# Reshaping a nanobody against a Phyllobacteriaceae regulator

We start with a nanobody that sits against a helix and nearby loops of a putative transcriptional regulator from Phyllobacteriaceae. Every pose and verdict here is a computer's prediction, with no laboratory measurement behind it.

The target: MVEDDFDFDDSPEWHGGNTRPLDASAKLVLARALLDLSQRDFAGLLGIPVATLRNWEQRRTEPDAVAKTLIDLIYDDPQGMRDRMARRTAA

The starting nanobody: QVQLVESGGGLVQAGGSLRLSCAASGRISSDSIMGWFRQAPGKERDIVAAILLKDDLTYYADSVKGRFTISRDNAKNTVYLQMNSLKPEDTAVYYCNAKTFDEEDGRYNPSWGQGTQVTVSS

Numbering is sequential along each chain, rather than by an antibody scheme. The binder's Ile33, Ile47, Leu52 and Tyr108 cover a greasy target patch of Ala26, Val29, Leu30, Ala33 and Leu34. In CDR2, Asp55 forms a salt bridge with target Arg59, while in CDR3, Gly106 hydrogen-bonds to target Arg32 and Gln39. Each round makes substitutions in the running best.

## Round 1: T58A

Thr58, in CDR2, grazes the target's Gly17, Asn18, Leu22 and Tyr75. Alanine brings a predicted gain, and we keep it. The pose shifts, leaving Ala58 lightly touching target Asn18 and Leu22. A smaller side chain may let the binder settle, though these faint contacts explain little.

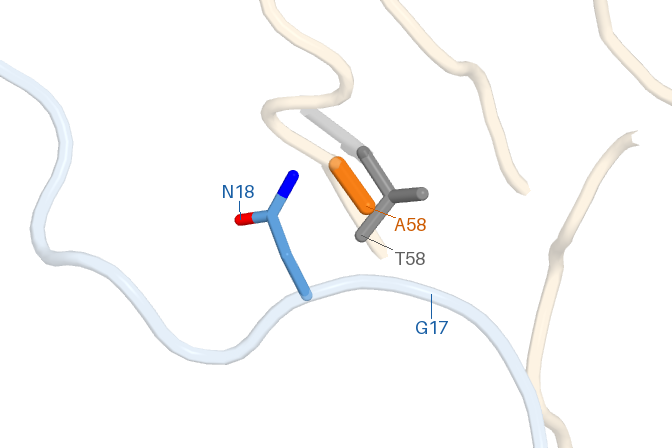
T58A near target Gly17 and Asn18, with the old side chain gray, the new one orange and the target blue. These views use one predicted model apiece and draw its polar contacts as dashes; the text counts only contacts that most of the models share.

## Round 2: Y59M

Next door, Tyr59 rests against target Leu30 and Tyr75. The predicted gain is large, so methionine stays. It holds Leu30 and releases Tyr75, while binder Leu57 loses target Leu22. A flexible hydrophobic chain probably fits here more easily than a rigid ring.

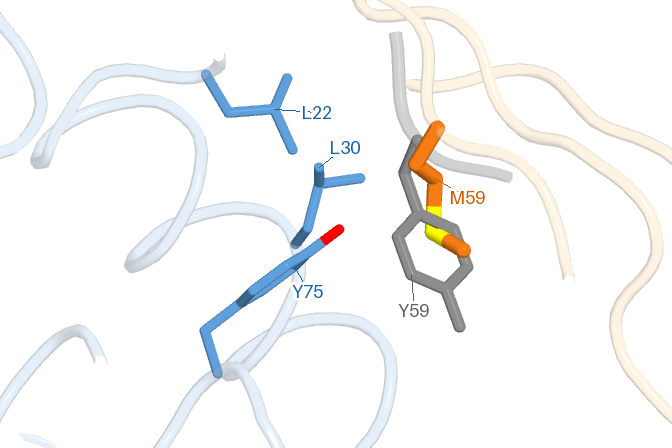
Y59M with target Leu22, Leu30 and Tyr75.

## Round 3: K54S+Y108L

In CDR2, Lys54 lies near the like-charged target Arg59; in CDR3, Tyr108 covers target Val29, Arg32 and Ala33. Together the substitutions give a large predicted loss, with no reliable placement of the binder. Losing the broad aromatic face is a plausible cause, but neither change is tested alone.

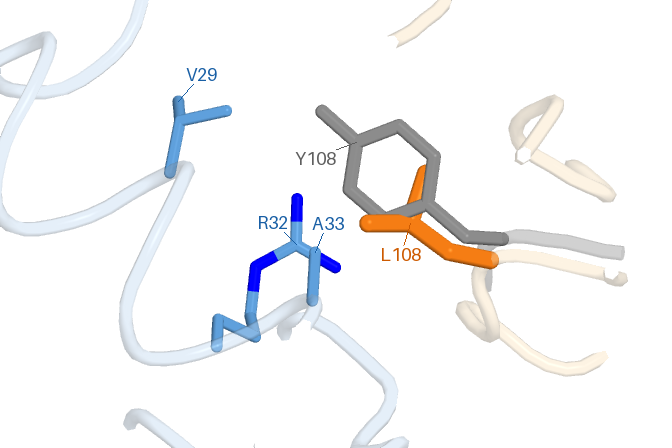
Y108L overlaid on the earlier pose, with target Val29, Arg32 and Ala33.

## Round 4: L52R+L57S+D105P

CDR2's Leu52 contacts target Ala26 and Leu30, Leu57 meets target Arg20, and CDR3's Asp105 brushes target Ser38. Again we see a large predicted loss. In a shifted pose, Arg52 presses against target Arg59, Ser57 makes only glancing contacts, Pro105 makes no steady ones, and Gly106 loses its hydrogen bonds. Trading hydrophobic contact for charge repulsion likely contributes.

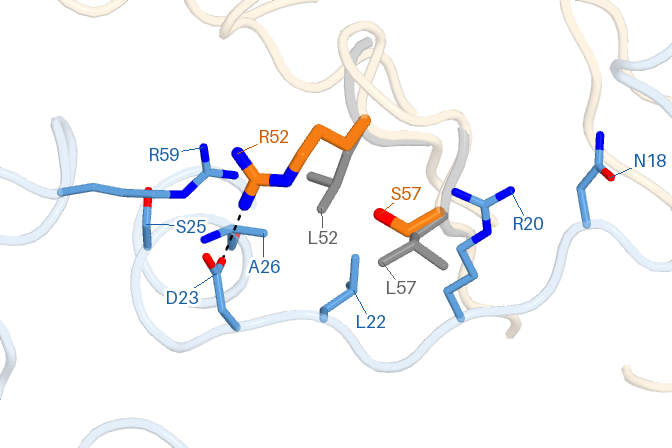
L52R+L57S with the old binder overlaid on the new pose, near target Arg20, Ala26 and Arg59.

## Round 5: K99V+D105Q

Both sites are in CDR3, where Lys99 leans on target Ala33 and Asp105 skims target Ser38. This pair produces a large predicted loss and leaves the pose uncertain. Valine may be too short to replace lysine's hydrocarbon stem, although glutamine could share the blame.

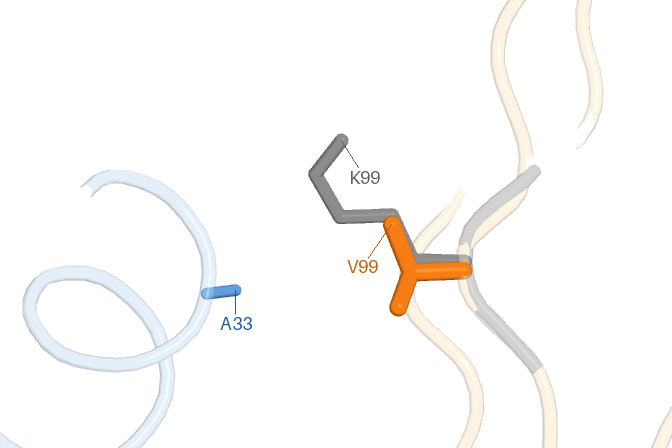
K99V overlaid on the earlier pose, beside target Ala33.

## Round 6: D56G+L57H+K99M

In CDR2, Asp56 just reaches target Arg20 and Leu57 lies against it; Lys99 still contacts target Ala33. The trio yields a predicted gain and becomes the running best.

As the pose shifts, Gly56 bonds backbone to backbone with target Arg20. His57 nestles among target Arg20, Leu22, Asp23 and Ala26 and hydrogen-bonds to Arg59. Met99 spans target Ala33 and Leu34, and Leu53's backbone bonds to target Trp14. Closer loop pairing and a greasier residue 99 may both help, but we cannot divide the credit.

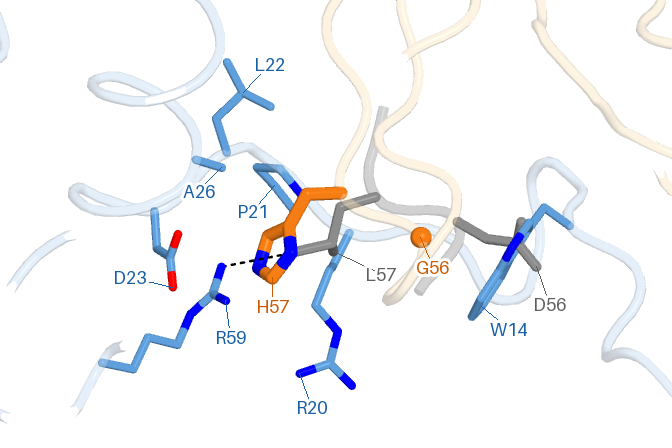
D56G+L57H with the old binder overlaid on the new pose, near target Arg20, Leu22, Asp23 and Arg59.

## Round 7: F101W

Phe101, in CDR3, only grazes target Arg32. Tryptophan leaves the prediction essentially unchanged, and we keep phenylalanine. The larger ring lies against target Arg32 and Gln39, but Met99 loses target Leu34, perhaps cancelling the benefit.

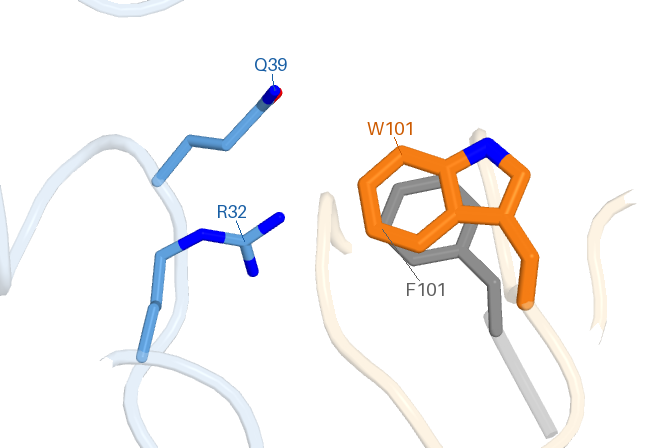
F101W with target Arg32 and Gln39.

## Round 8: G56E

Gly56 makes that backbone bond to target Arg20. Glutamate causes a large predicted loss. The bond disappears, the pose shifts, Glu56 merely brushes target Asn18, and binder Ile51 leaves target Trp14. The earlier aspartate also lacked this bond, suggesting that the pairing needs glycine's flexibility or small size.

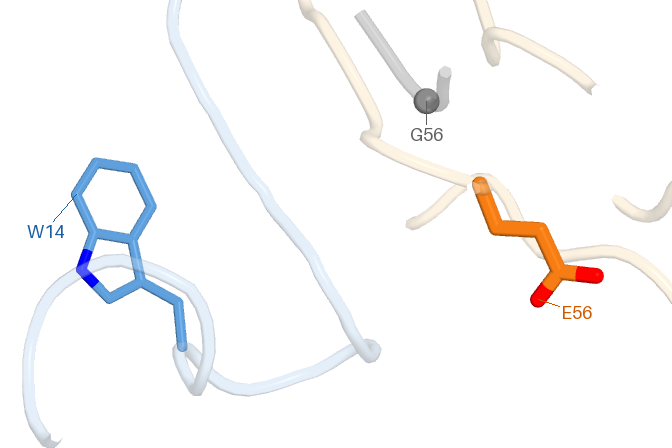
G56E near target Trp14.

## Round 9: K54R

Lys54 now lightly touches target Trp14. With arginine the prediction is about level, so lysine remains. Arg54 skims target Pro12 and Trp14; the charge is the same, and neither side chain seems to contribute much.

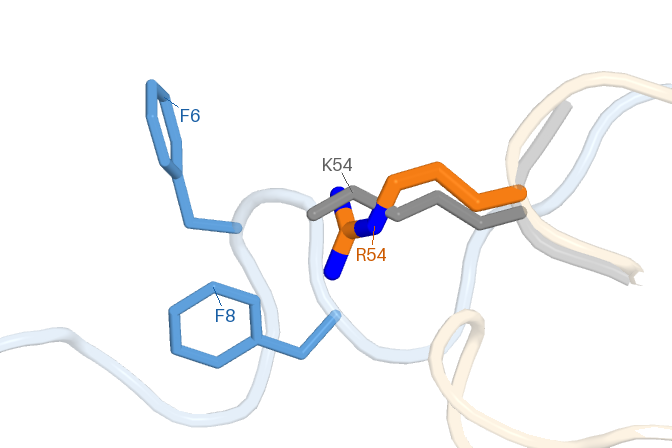
K54R with target Phe6 and Phe8.

## Round 10: S30A

Ser30, in CDR1, has no steady partner. Alanine makes no real predicted difference and is not adopted. It just reaches target Ser11, consistent with a position on the fringe.

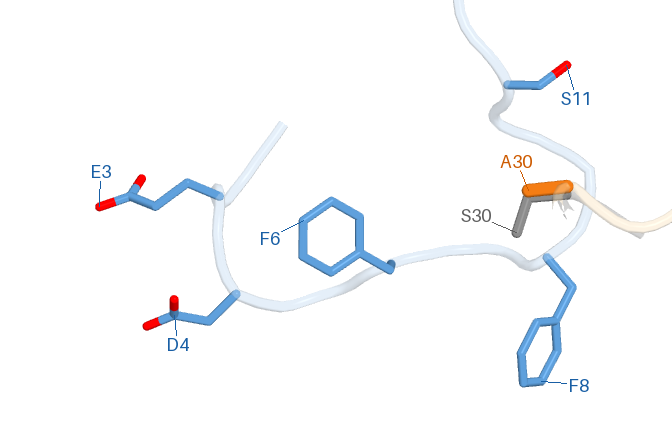
S30A near target Phe6, Phe8 and Ser11.

## Round 11: A50Y+Y108K

CDR2's Ala50 sits against target Leu30, and Tyr108 covers target Val29 and Ala33. A large predicted loss follows, without a trustworthy pose. Tyrosine may crowd the space at position 50, while lysine brings charge to a greasy surface near target Arg32. Either could be responsible.

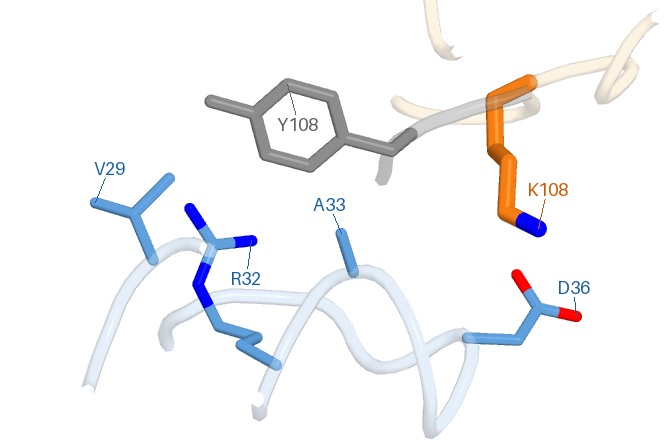
Y108K overlaid on the earlier pose, with target Val29, Arg32, Ala33 and Asp36.

## Round 12: M99I

Met99 lies across target Ala33 and Leu34. Isoleucine alone brings a large predicted loss, and the binder finds no convincing position. Hydrophobicity is evidently not enough. Like valine in round 5, isoleucine branches right beside the backbone, which may cost reach or distort the loop.

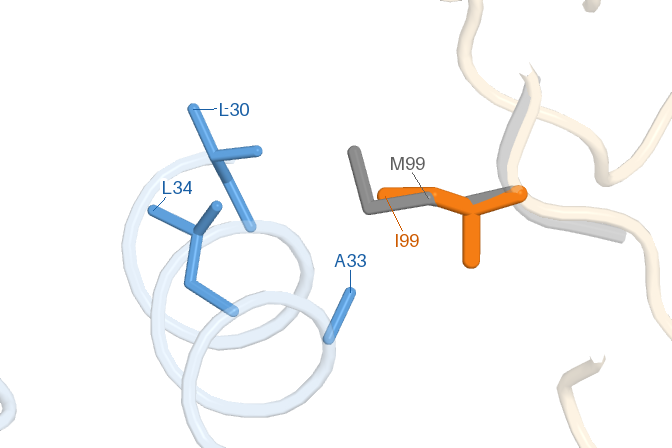
M99I overlaid on the earlier pose, with target Leu30, Ala33 and Leu34.

## Round 13: D55Y+M99F

Asp55 holds the salt bridge to target Arg59, and Met99 contacts target Ala33 and Leu34. Here we get a predicted gain and carry both substitutions forward. Tyr55 lies against Arg59, and its backbone bonds to target Arg20. Phe99 keeps methionine's partners, while Tyr108 regains target Arg32. An aromatic ring against arginine may make up for the salt bridge, and phenylalanine offers bulk without early branching, though neither effect is isolated.

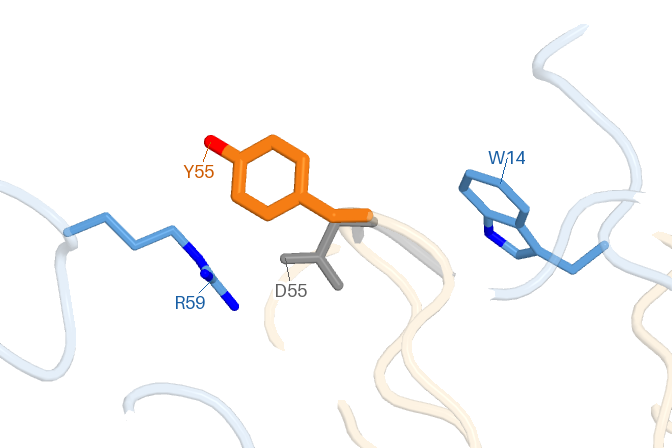
D55Y with target Trp14 and Arg59.

## Round 14: S29R

CDR1's Ser29 makes no lasting contact. The predicted outcome is a draw, so serine stays. Arg29 reaches target Phe6, and its neighbours meet target Asp7 and Phe8. This acidic end of the target may be too mobile to reward extra contacts.

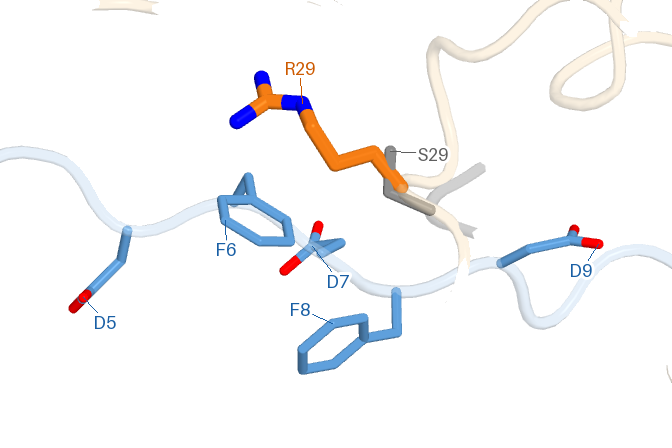
S29R beside the target stretch from Asp5 to Asp9.

## Round 15: I51L+L52K+Y55N

Within CDR2, Ile51 touches target Trp14, Leu52 covers target Ala26 and Val29, and Tyr55 engages target Arg20 and Arg59. Changing them together gives a large predicted loss and no dependable pose. Lysine probably suits the greasy patch poorly, and asparagine removes the ring beside Arg59, but their shares are unknown.

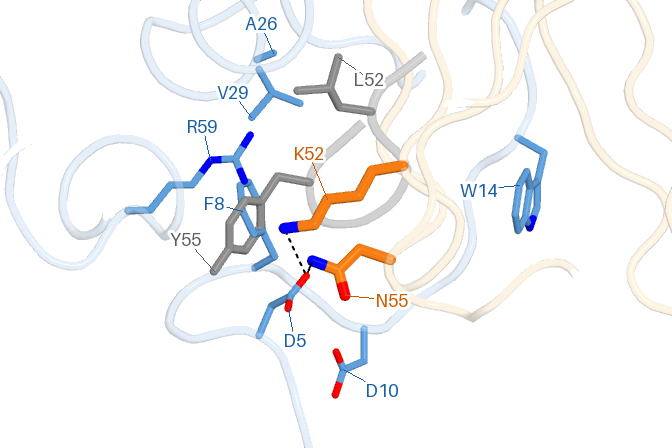
L52K+Y55N with target Trp14, Ala26, Val29 and Arg59.

## Round 16: L52E

Now only Leu52 changes, at its site on target Ala26 and Val29. The result is a predicted loss. Glu52 keeps Ala26 and forms a salt bridge with target Arg59, but gives up Val29 and approaches the negative target Asp23. The new bridge apparently cannot cover those costs.

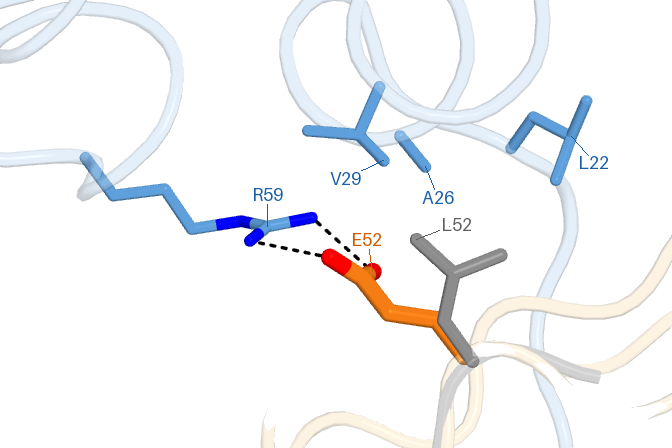
L52E with target Leu22, Ala26, Val29 and Arg59.

## Round 17: L53F+G106A+R107A

Leu53's backbone bonds to target Trp14, and Gly106 bonds to target Arg32 and Gln39. Arg107 rests on target Ser38 and grips Asp36 through a salt bridge and a hydrogen bond. The predicted loss is large, and the pose becomes unreliable. Alanines remove the bridge and may strain the CDR3 turn, though phenylalanine could also interfere.

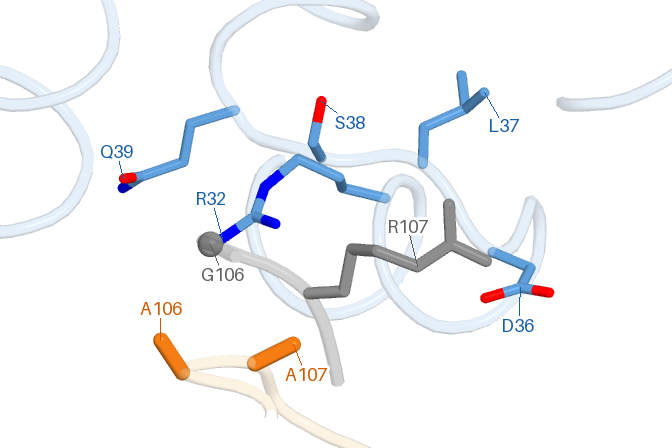
G106A+R107A overlaid on the earlier pose, with target Arg32, Asp36, Ser38 and Gln39.

## Round 18: L52Y

We return to Leu52, against target Ala26 and Val29. Tyrosine leads to a large predicted loss. It keeps Ala26 but loses Val29, and His57's new contacts with target Pro21 do not compensate. Since every replacement here fares worse, the site probably prefers leucine's compact, nonpolar shape.

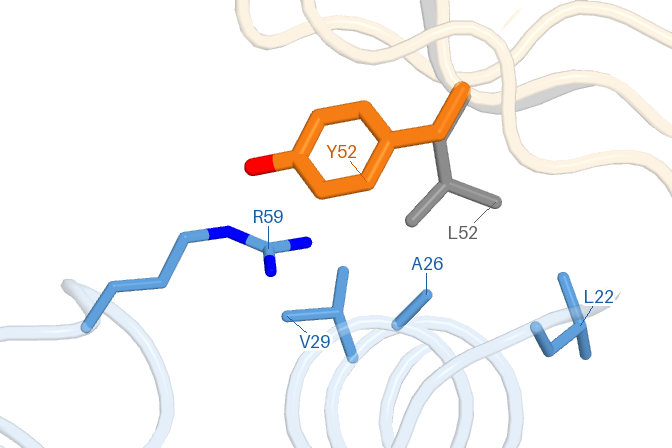
L52Y with target Leu22, Ala26, Val29 and Arg59.

## What this target wants

The overall best comes from round 13. It carries D55Y+D56G+L57H+T58A+Y59M+K99F, with a confidently modelled interface and a large predicted gain over the start.

Its sequence: QVQLVESGGGLVQAGGSLRLSCAASGRISSDSIMGWFRQAPGKERDIVAAILLKYGHAMYADSVKGRFTISRDNAKNTVYLQMNSLKPEDTAVYYCNAFTFDEEDGRYNPSWGQGTQVTVSS

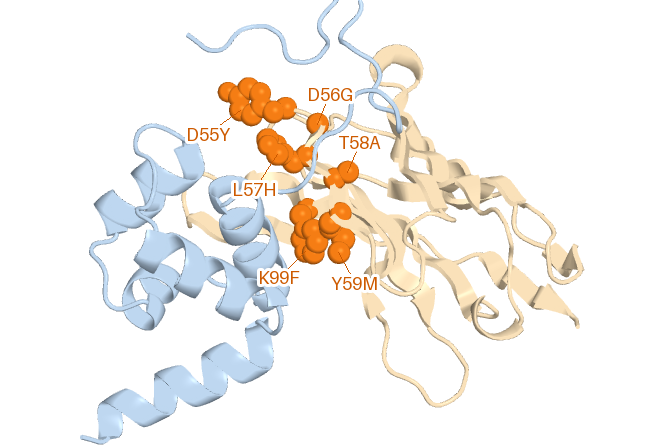
The final complex, with the target pale blue, the binder pale orange and side chains that differ from the start as orange spheres.

The predictions favor well-fitted hydrophobic cover for the target's helix from Ala26 to Leu34: leucine at binder position 52, methionine at 59, phenylalanine or methionine at 99, and probably tyrosine at 108, supported by Ile33, Phe37 and Ile47.

They also favor CDR2 pairing with the backbone of target Arg20, using glycine at 56 and a small alanine at 58, while the rings of Tyr55 and His57 engage target Arg59. In CDR3, Gly106 and Arg107 appear worth keeping for their bonds to target Arg32, Gln39 and Asp36.

The choices they disfavor are charge or a large ring at binder position 52, glutamate at 56 and branching beside the backbone at 99. Extra peripheral contacts from positions 29, 30, 54 and 101 bring no predicted benefit.